Target, a DUF3299 domain-containing protein from Cytophagales: MKKILGLVFVLCLFIGAESQAQQKISWEQLQDVKFKRRYNATYDAFFHYPVFGNKVKALEGKDVILTGYMIPLDVAAGMYALSAVPYSMCFFCGGAGPESVLGLIFKKPGRRYRTDEYISFRGTFRLNAADVENFNYILEEAVLVPS

Starting nanobody (each chain is numbered sequentially): EVQLQASGGGLVQAGGSLRLSCAASGRIFIYSAMAWFRQAPGKEREFVTAINSYGDVLSYTDSVKGRFTISRDNAKNTVYLEMNSLKPEDTAVYYCATILSFYRGSFYSEDEYDYWGQGTQVTVSS

Predicted structure:
């Protein structure tokens, strides 16, 4: 009985430690989305709205790590993106879809970044289905992860 | 209520240069682009070039590559088309347009654009 109880306690501690580890996610997982062109009456314009799949929905609110190419879009406005592909092939150059980019909202003011630095960020993963003024994928409270 | 005002057209001899401007009102969206289209007499309106919200060129149509340069000044919310080495075939009404949300190559398609300027005439004499 004492050995069985000690094993269960150790297992719970290992399970607890593993459950605190950040979930590493991939750009392949973020492909679980479709886009529909729909009219937005506020802006009198059509927008491509995401229809998120179940695998991507399951990631919302999770503490995750994502690795990609840094794109400083507007440093003065605090706008940074992480891309699945290098800048010359990315969404902003017409090469890939909007599922291939993620908006970064930093926890603290960060350092300067060069375009195409290949780096990892940790943060809270958020889905944006309705706000046309933001990225479809957002990493909130983002923190640089040393490689 | 986005409004687009194109200007800078005129008459120029072949080999000459012109600079078009397109002043826009309204906010800039993350997924948006601005483009130049042109319509020559008796022809359908065609794509010339597009630039994203952050100043990156999306594409040039082949007939203008190396001769035309698109750029933007976000402080003025204005897009420019610098046209060099002009040819009589460049004679057209040039239109600027805005797409608030492009998806892959949708910026090539004129029917995807939400707002259009009135256009400015460019005439290149031989």
């Amino acid at each position: 009985m004492k050995k069985i109880l000690g094993l269960v306690f150790v297992l719970c501690l290992f399970i607890g430690a593993e459950s605190q580890a950040q979930q590493k996610i991939s750009w392949e997982q973020l492909q679980d989305v479709k886009f529909k062109r729909r009219y937005n009456a506020t802006y009198d314009a059509f927008f491509h709205y995401p229809v998120f799949g179940n695998k991507v929905k399951a990631l919302e609110g999770k503490d995750v790590i994502l690795t990609g190419y840094m794109i400083p879009l507007d440093v003065a406005a605090g706008m940074y993106a992480l891309s699945a592909v290098p800048y010359s092939m990315c969404f902003f150059c017409g090469g890939a879809g909007p599922e291939s980019v993620l908006g970064l909202i930093f926890k603290k003011p960060g350092r300067r970044y060069r375009t195409d630095e290949y780096i990892s960020f940790r943060g809270t993963f958020r889905l944006n289905a309705a706000d046309v003024e933001n990225f479809n994928y957002i990493l909130e409270e983002a923190v640089l992860v040393p490689s | 209520e986005v409004q687009l005002q194109a200007s800078g057209g005129g008459l120029v001899q072949a080999g000459g240069s012109l600079r078009l401007s397109c002043a826009a009102s309204g906010r800039i969206f993350i997924y948006s682009a601005m483009a130049w289209f042109r319509q020559a007499p008796g022809k359908e309106r065609e794509f010339v070039t597009a630039i994203n919200s952050y100043g990156d060129v999306l594409s040039y149509t082949d007939s203008v590559k190396g001769r035309f340069t698109i750029s933007r000044d976000n402080a003025k919310n204005t897009v420019y088309l610098e046209m060099n080495s002009l040819k009589p075939e460049d004679t057209a009404v040039y239109y600027c347009a805005t797409i608030l949300s492009f998806y892959r190559g949708s910026f090539y398609s004129e029917d995807e654009y939400d707002y259009w300027g009135q256009g400015t005439q460019v005439t290149v004499s031989s």

All structures and effects described here were predicted by computation, and none was measured in an experiment.

## Trial 1

The short version for I30T/F102I/R104S: likely much worse binding than the parent, here the starting design. In the parent, CDR1 Ile30 lay against the target's Met79, Asn134 and Phe135. In CDR3, Phe102 touched target Phe91, and Arg104 formed a salt bridge with target Glu99. The variant could not be placed reliably, so the loss of hydrophobic surface and charge is only a possible cause.

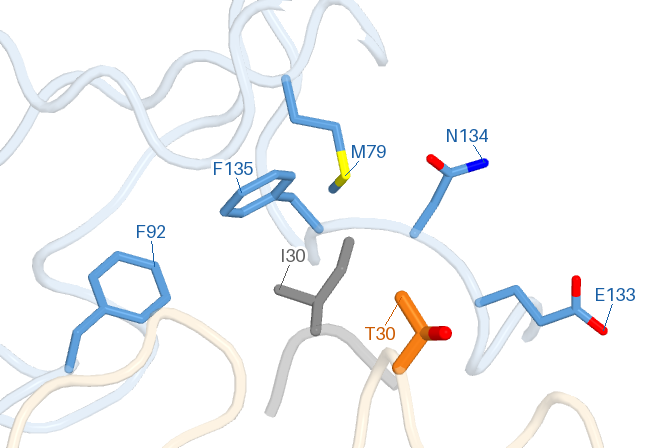
I30T laid onto the parent's pose near target Met79, Asn134 and Phe135, with the old side chain gray, the new one orange and the target blue. Each close-up shows one of several predicted models, with close polar atoms joined by dashes; a bond that most other predictions lack is treated as absent in the text.

## Trial 2

F29S/L58I/E112R was predicted to bind far more loosely than the parent, and its position on the target was uncertain. CDR1 Phe29 had rested among the target's Tyr43, Phe47, Val132 and Glu133, a patch serine is probably too small to cover. CDR2 Leu58 had touched target Cys93, while CDR3 Glu112 had paired with target Arg37, which an arginine could repel.

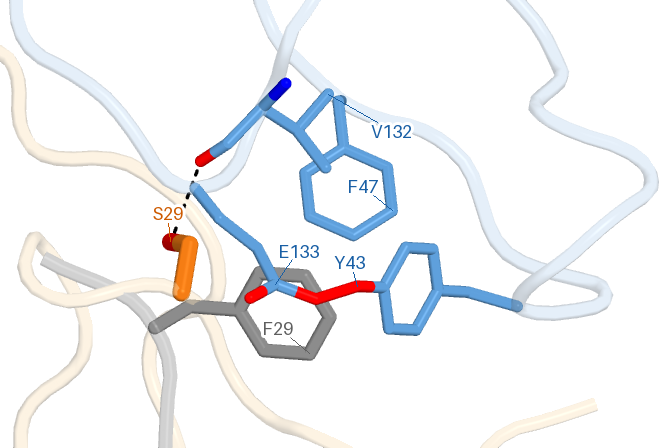
F29S beside target Tyr43, Phe47, Val132 and Glu133.

## Trial 3

The computed binding call for F29I/L58W/F102N was a large loss. Again no trustworthy complex emerged. The mutations removed the binder's aromatic rings next to target Phe47 and Phe91 and added a bulky one near Cys93, and any of these may have spoiled the fit.

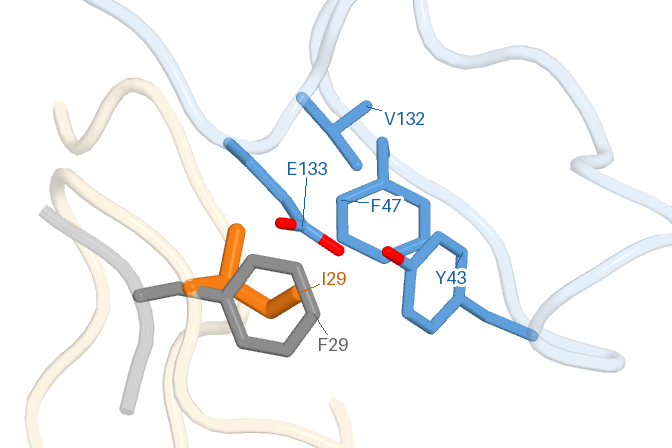
F29I beside target Tyr43, Phe47, Val132 and Glu133.

## Trial 4

One would expect L100I/F102Y/D114F to bind much more weakly than the parent. In CDR3, Leu100 had leaned on Ala45 and Phe47 of a target strand, and Asp114 had hydrogen-bonded to that strand's backbone at Phe46. A phenylalanine side chain cannot make that bond, but without a dependable model its role could not be separated from those of Ile100 and Tyr102.

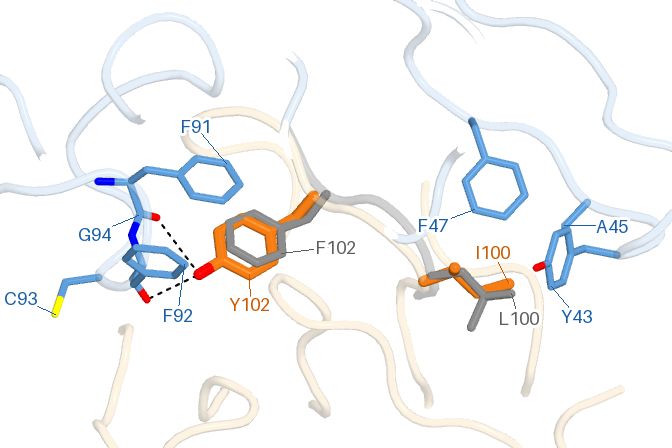
F102Y and L100I near target Ala45, Phe47, Phe91 and Phe92.

## Trial 5

For Y31F/R104G/E112F, the short version was likely worse binding. CDR1 Phe31 kept the tyrosine's contacts with target Phe91, Pro98 and Phe135 and added Phe92, but lost the hydrogen bond to the Asn136 backbone. Gly104 and Phe112 gave up the salt bridges to target Glu99 and Arg37 with little in return, which may explain the decline.

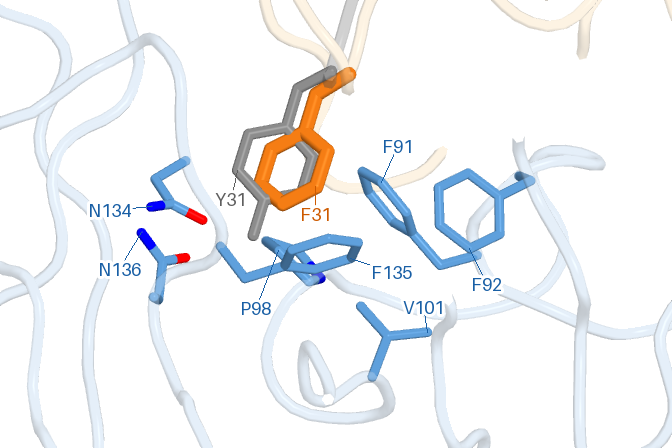
Y31F among target Phe91, Phe92, Pro98, Phe135 and Asn136.

## Trial 6

Y31F/Y54I/Y103I came out as likely tighter than the parent and replaced it. Phe31 sat among the target's Phe91, Phe92, Asn134 and Phe135. CDR2 Ile54 kept the contacts with target Leu73 and Phe92 and added Tyr87, while CDR3 Ile103 held target His48 and Pro98 but left Phe35. Purely nonpolar side chains plausibly suited these largely hydrophobic surfaces, though no single mutation could be credited.

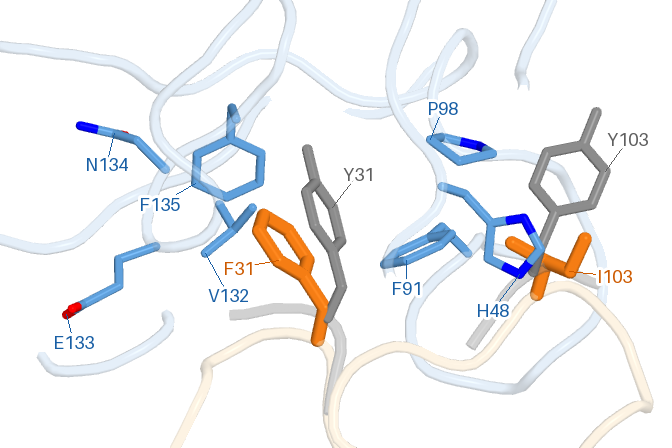
Y31F and Y103I with target His48, Phe91, Pro98 and Phe135.

## Trial 7

The predicted call for F29W/N52Q/F102L was a loss of binding. Trp29, although larger, no longer touched target Phe47. CDR2 Asn52 had hydrogen-bonded to target Tyr87 and the Phe92 backbone, whereas Gln52 only rested against Phe92, suggesting that side-chain length mattered. Leu102 contacted target Phe91 instead of Phe92.

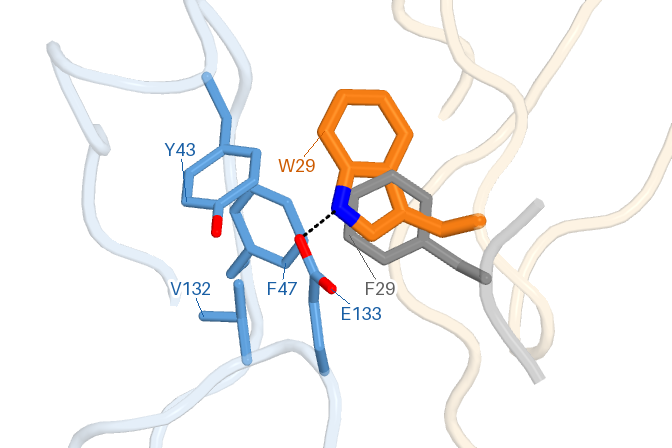
F29W near target Tyr43, Phe47 and Glu133.

## Trial 8

I28T/F102Y/I103E would be expected to bind more weakly than the parent. Binder position 28 made no lasting contact in either form. Tyr102 gained a hydrogen bond to the target's Phe91 backbone, and Glu103 gained one to His48 while staying on Pro98. The cost of burying these polar groups may have outweighed the bonds, and the binder's Phe31 and Ile54 also lost contact with target Phe92 and Tyr87, respectively.

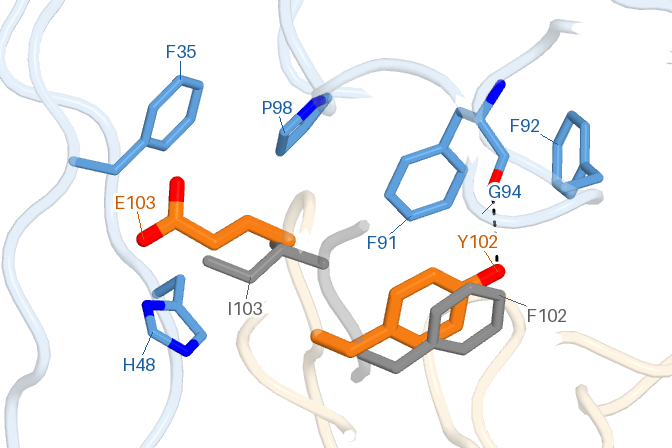
I103E and F102Y near target His48, Phe91 and Pro98.

## Trial 9

In short, L58V/L100V/I103L likely left binding unchanged, and the parent was kept. The shorter Val58 and Val100 let go of target Cys93 and Ala45, respectively, although Val100 still touched Phe47. Leu103 added target Phe35 to His48 and Pro98. Either these contacts mattered little or the changes offset each other.

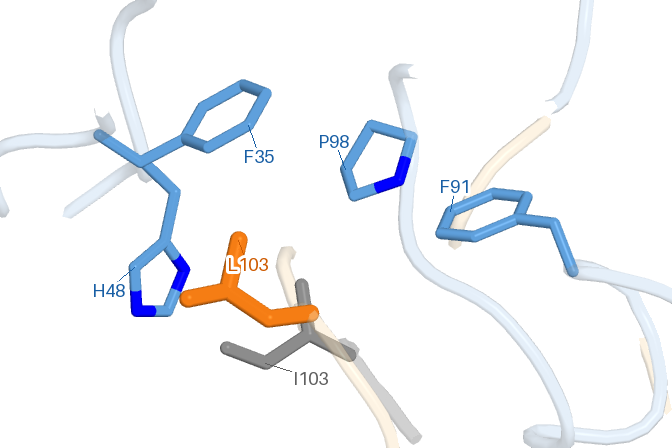
I103L beside target Phe35, His48, Phe91 and Pro98.

## Trial 10

I54G/L100F/S101T was modelled as a far looser binder than the parent. Gly54 lost all the packing against target Leu73, Tyr87 and Phe92, the most evident candidate for the drop. Phe100 touched the same target residues as the leucine had, and Thr101 exchanged contact with target Phe47 for a hydrogen bond to the His48 backbone.

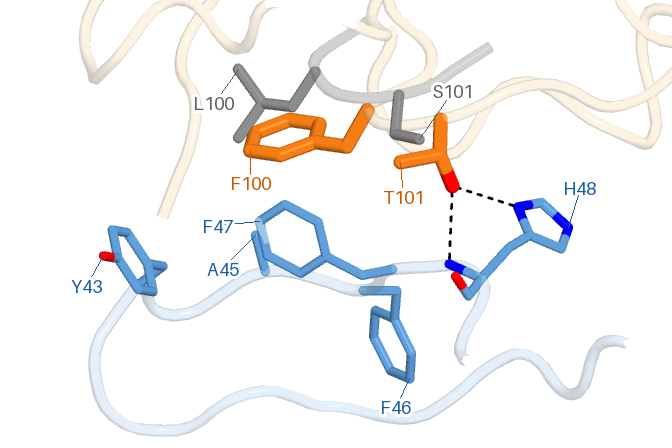
L100F and S101T along target Ala45, Phe46, Phe47 and His48.

## Trial 11

The computed binding call for F29L/S101E/F102Y was no change, so the parent stayed. Leu29 preserved the contacts with target Tyr43, Phe47 and Glu133, suggesting that a ring was not essential there. Glu101 added hydrogen bonds to target His48, and Tyr102 one to the Phe92 backbone. Losses elsewhere, including the bond from the binder's Tyr115 to the target's Asp44 backbone, may have cancelled these gains.

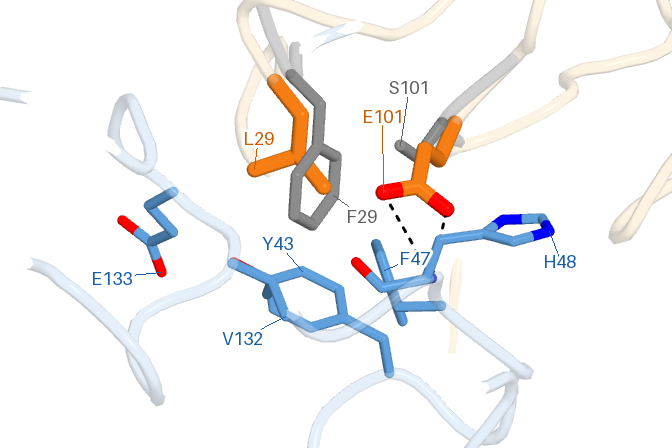
F29L and S101E near target Tyr43, Phe47, His48 and Glu133.

## Trial 12

One would expect far weaker binding from I30N/N52R/Y115I than from the parent. Asn30 kept target Met79 but lost Phe135. Arg52 bonded to the target's Phe91 backbone in place of Tyr87 and Phe92, and the binder's Ile54 and Asp56 also came off Tyr87. In CDR3, Ile115 lacked the tyrosine's hydrogen bonds to the target backbone at Tyr43 and Asp44. The damage was probably spread across the interface.

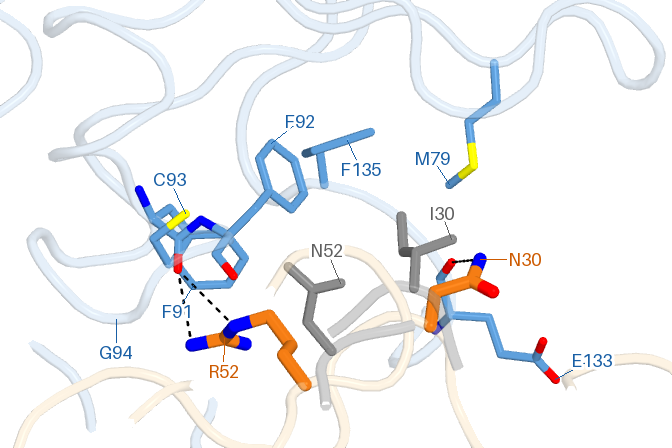
N52R and I30N near target Met79, Phe91, Phe92 and Phe135.

## Trial 13

The short version for S106E/E110P/E112F: likely better binding, and the variant became the parent. None of these CDR3 positions touched the target consistently before or after, so direct contacts did not explain the gain. Proline may have stiffened the loop. Elsewhere, the binder's Phe29 gained target Val132, and Ile30 traded target Met79 for Asn134.

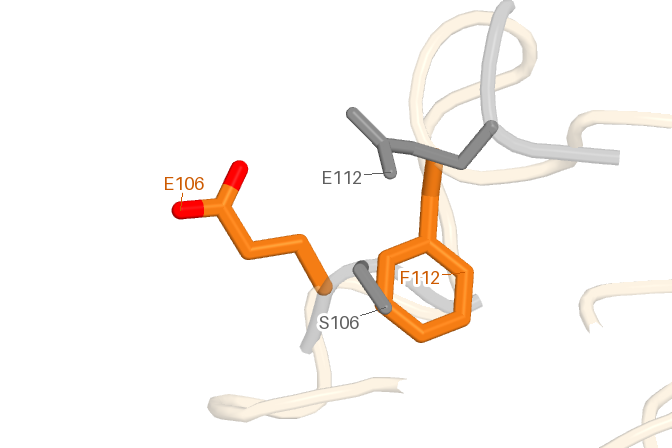
E112F and S106E, with no target residue close enough to be drawn.

## Trial 14

N52T/S53P/R104T was predicted to be much looser than the parent and yielded no reliable complex. It replaced the asparagine that bonded to target Tyr87 and Phe92, and the arginine that paired with Glu99. Ser53 had only grazed target Phe92, but a proline there could have reshaped CDR2.

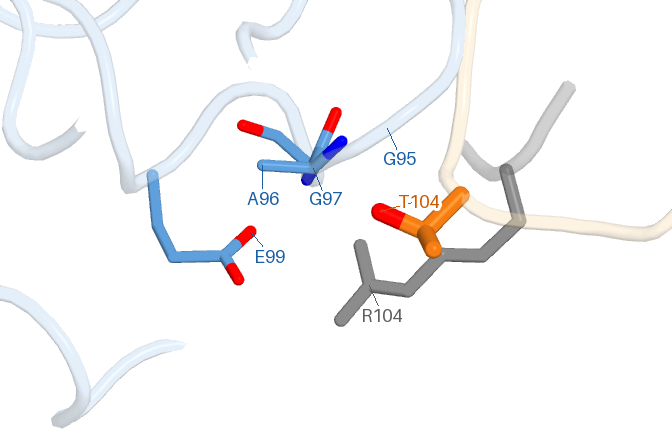
R104T near target Gly95, Ala96, Gly97 and Glu99.

## Trial 15

For F29D/F31Y/D56E, the predicted call was a large loss of binding. Asp29 hardly reached target Phe47 and Val132, and brought a negative charge near Glu133, probably a poor match. Tyr31 bonded to the target backbone at Asn134 and Asn136 but left Pro98 and Phe135. Glu56 still touched target Tyr87, yet both it and the binder's Asn52 lacked the parent's hydrogen bonds to that residue.

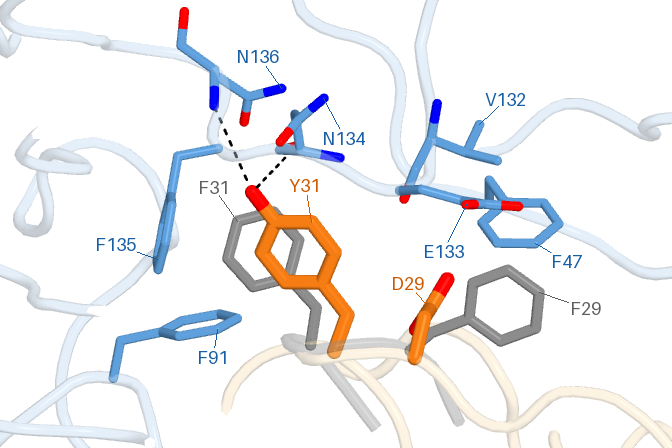
F31Y and F29D near target Phe47, Phe91, Glu133 and Asn134.

## Trial 16

Compared with the parent, N52F/F102L/R104T would be expected to bind far more weakly. Phe52 lay against target Phe91 and Phe92 but could not supply the asparagine's hydrogen bonds. Leu102 only brushed target Phe91, and Thr104 lost both Ala96 and the Glu99 salt bridge. The added aromatic packing apparently did not make up for these losses.

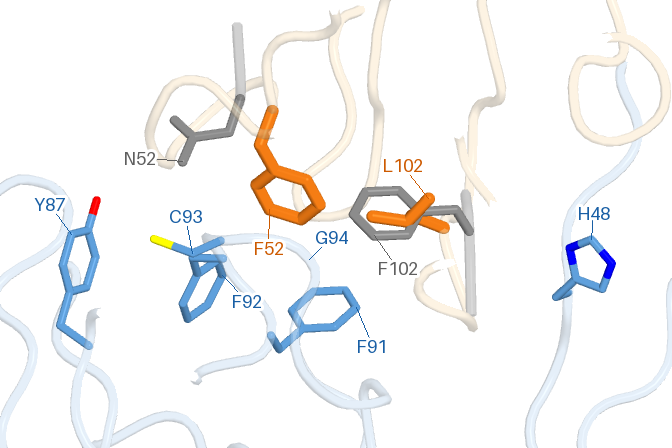
N52F and F102L near target Tyr87, Phe91 and Phe92.

## Trial 17

D56L/S101R/Y115W, in short, likely worsened binding. Leu56 touched target Tyr87 and Cys93 but lost the hydrogen bond to Tyr87. Arg101 reached over to bond with target Val132, Asn134 and Asn136, giving up the serine's bonds to His48. Trp115 merely grazed target Tyr43, where the parent's tyrosine had held Ala45 and the Phe46 backbone. A looser hold on this strand may have contributed.

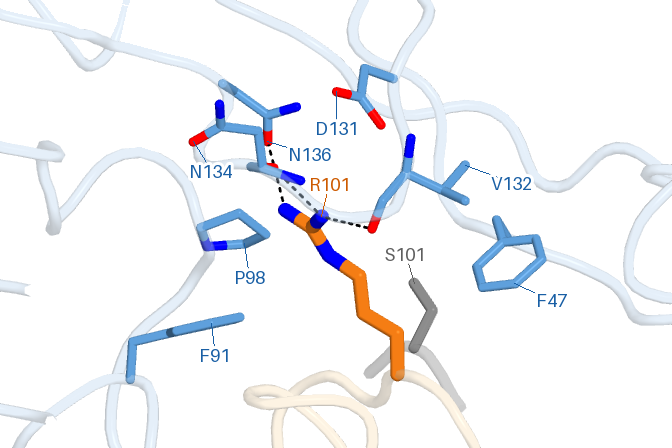
S101R near target Phe47, Val132, Asn134 and Asn136.

## Trial 18

V57P/L100E/D111R was computed as likely tighter than the parent and was carried forward. Glu100 kept target Phe47 and added Ala45, presumably through the nonpolar part of its side chain. Pro57 and Arg111, like the residues they replaced, made no lasting contact. The binder's Glu106 now hydrogen-bonded to target His48 and the Phe112 backbone to target Arg37, so a subtle shift of CDR3 may have helped.

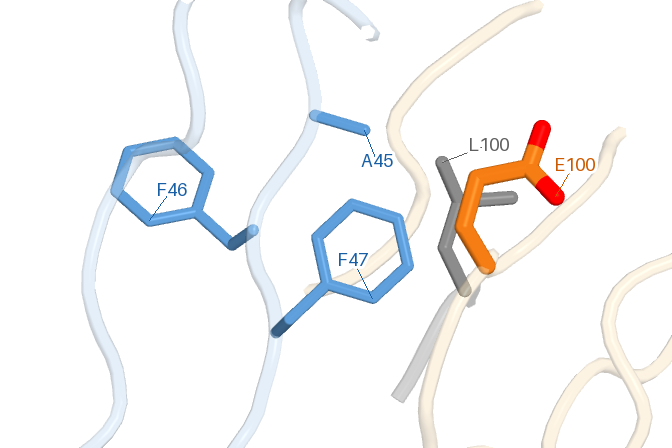
L100E beside target Ala45, Phe46 and Phe47.

## Final design

The best design combined the mutations from trials 6, 13 and 18. It had a confidently modelled interface and was predicted to bind far better than the start.

Final sequence: EVQLQASGGGLVQAGGSLRLSCAASGRIFIFSAMAWFRQAPGKEREFVTAINSIGDPLSYTDSVKGRFTISRDNAKNTVYLEMNSLKPEDTAVYYCATIESFIRGEFYSPRFYDYWGQGTQVTVSS

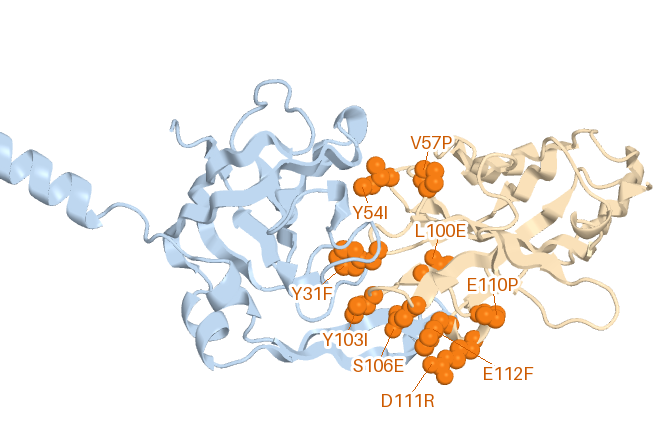
The whole final complex, with the target pale blue, the binder pale orange and side chains that differ from the start as orange spheres.

## What the predictions favor

Because mutations always came in groups, preferences at single positions are inferences. In CDR1, the predictions favored hydrophobic side chains: Phe or Leu at 29 against target Tyr43 and Phe47, Ile30 against Phe135, and Phe31 among Phe91, Phe92 and Phe135. The binder's Arg27, never mutated, paired with target Glu133.

In CDR2, they favored Ile54 against target Leu73, Tyr87 and Phe92, flanked by short polar residues, Asn52 and Asp56, that hydrogen-bonded to Tyr87. Every variant replacing Asn52 or Asp56 fared worse.

In CDR3, they favored Ile or Leu at 103 against target His48 and Pro98, and hydrogen bonds from Ser101, Asp114 and Tyr115 to the target backbone between Tyr43 and His48. Glutamate was accommodated at 100 and 101. Arg104 appeared worth keeping, since every variant without it declined, although its salt bridge to target Glu99 was not among the final contacts. Positions with little direct contact also featured in predicted gains.

The changes to avoid were small polar residues at binder positions 29 and 30, glycine at 54, and substitutions that gave up the hydrogen bonds to target Tyr87 or to the target backbone around Phe46.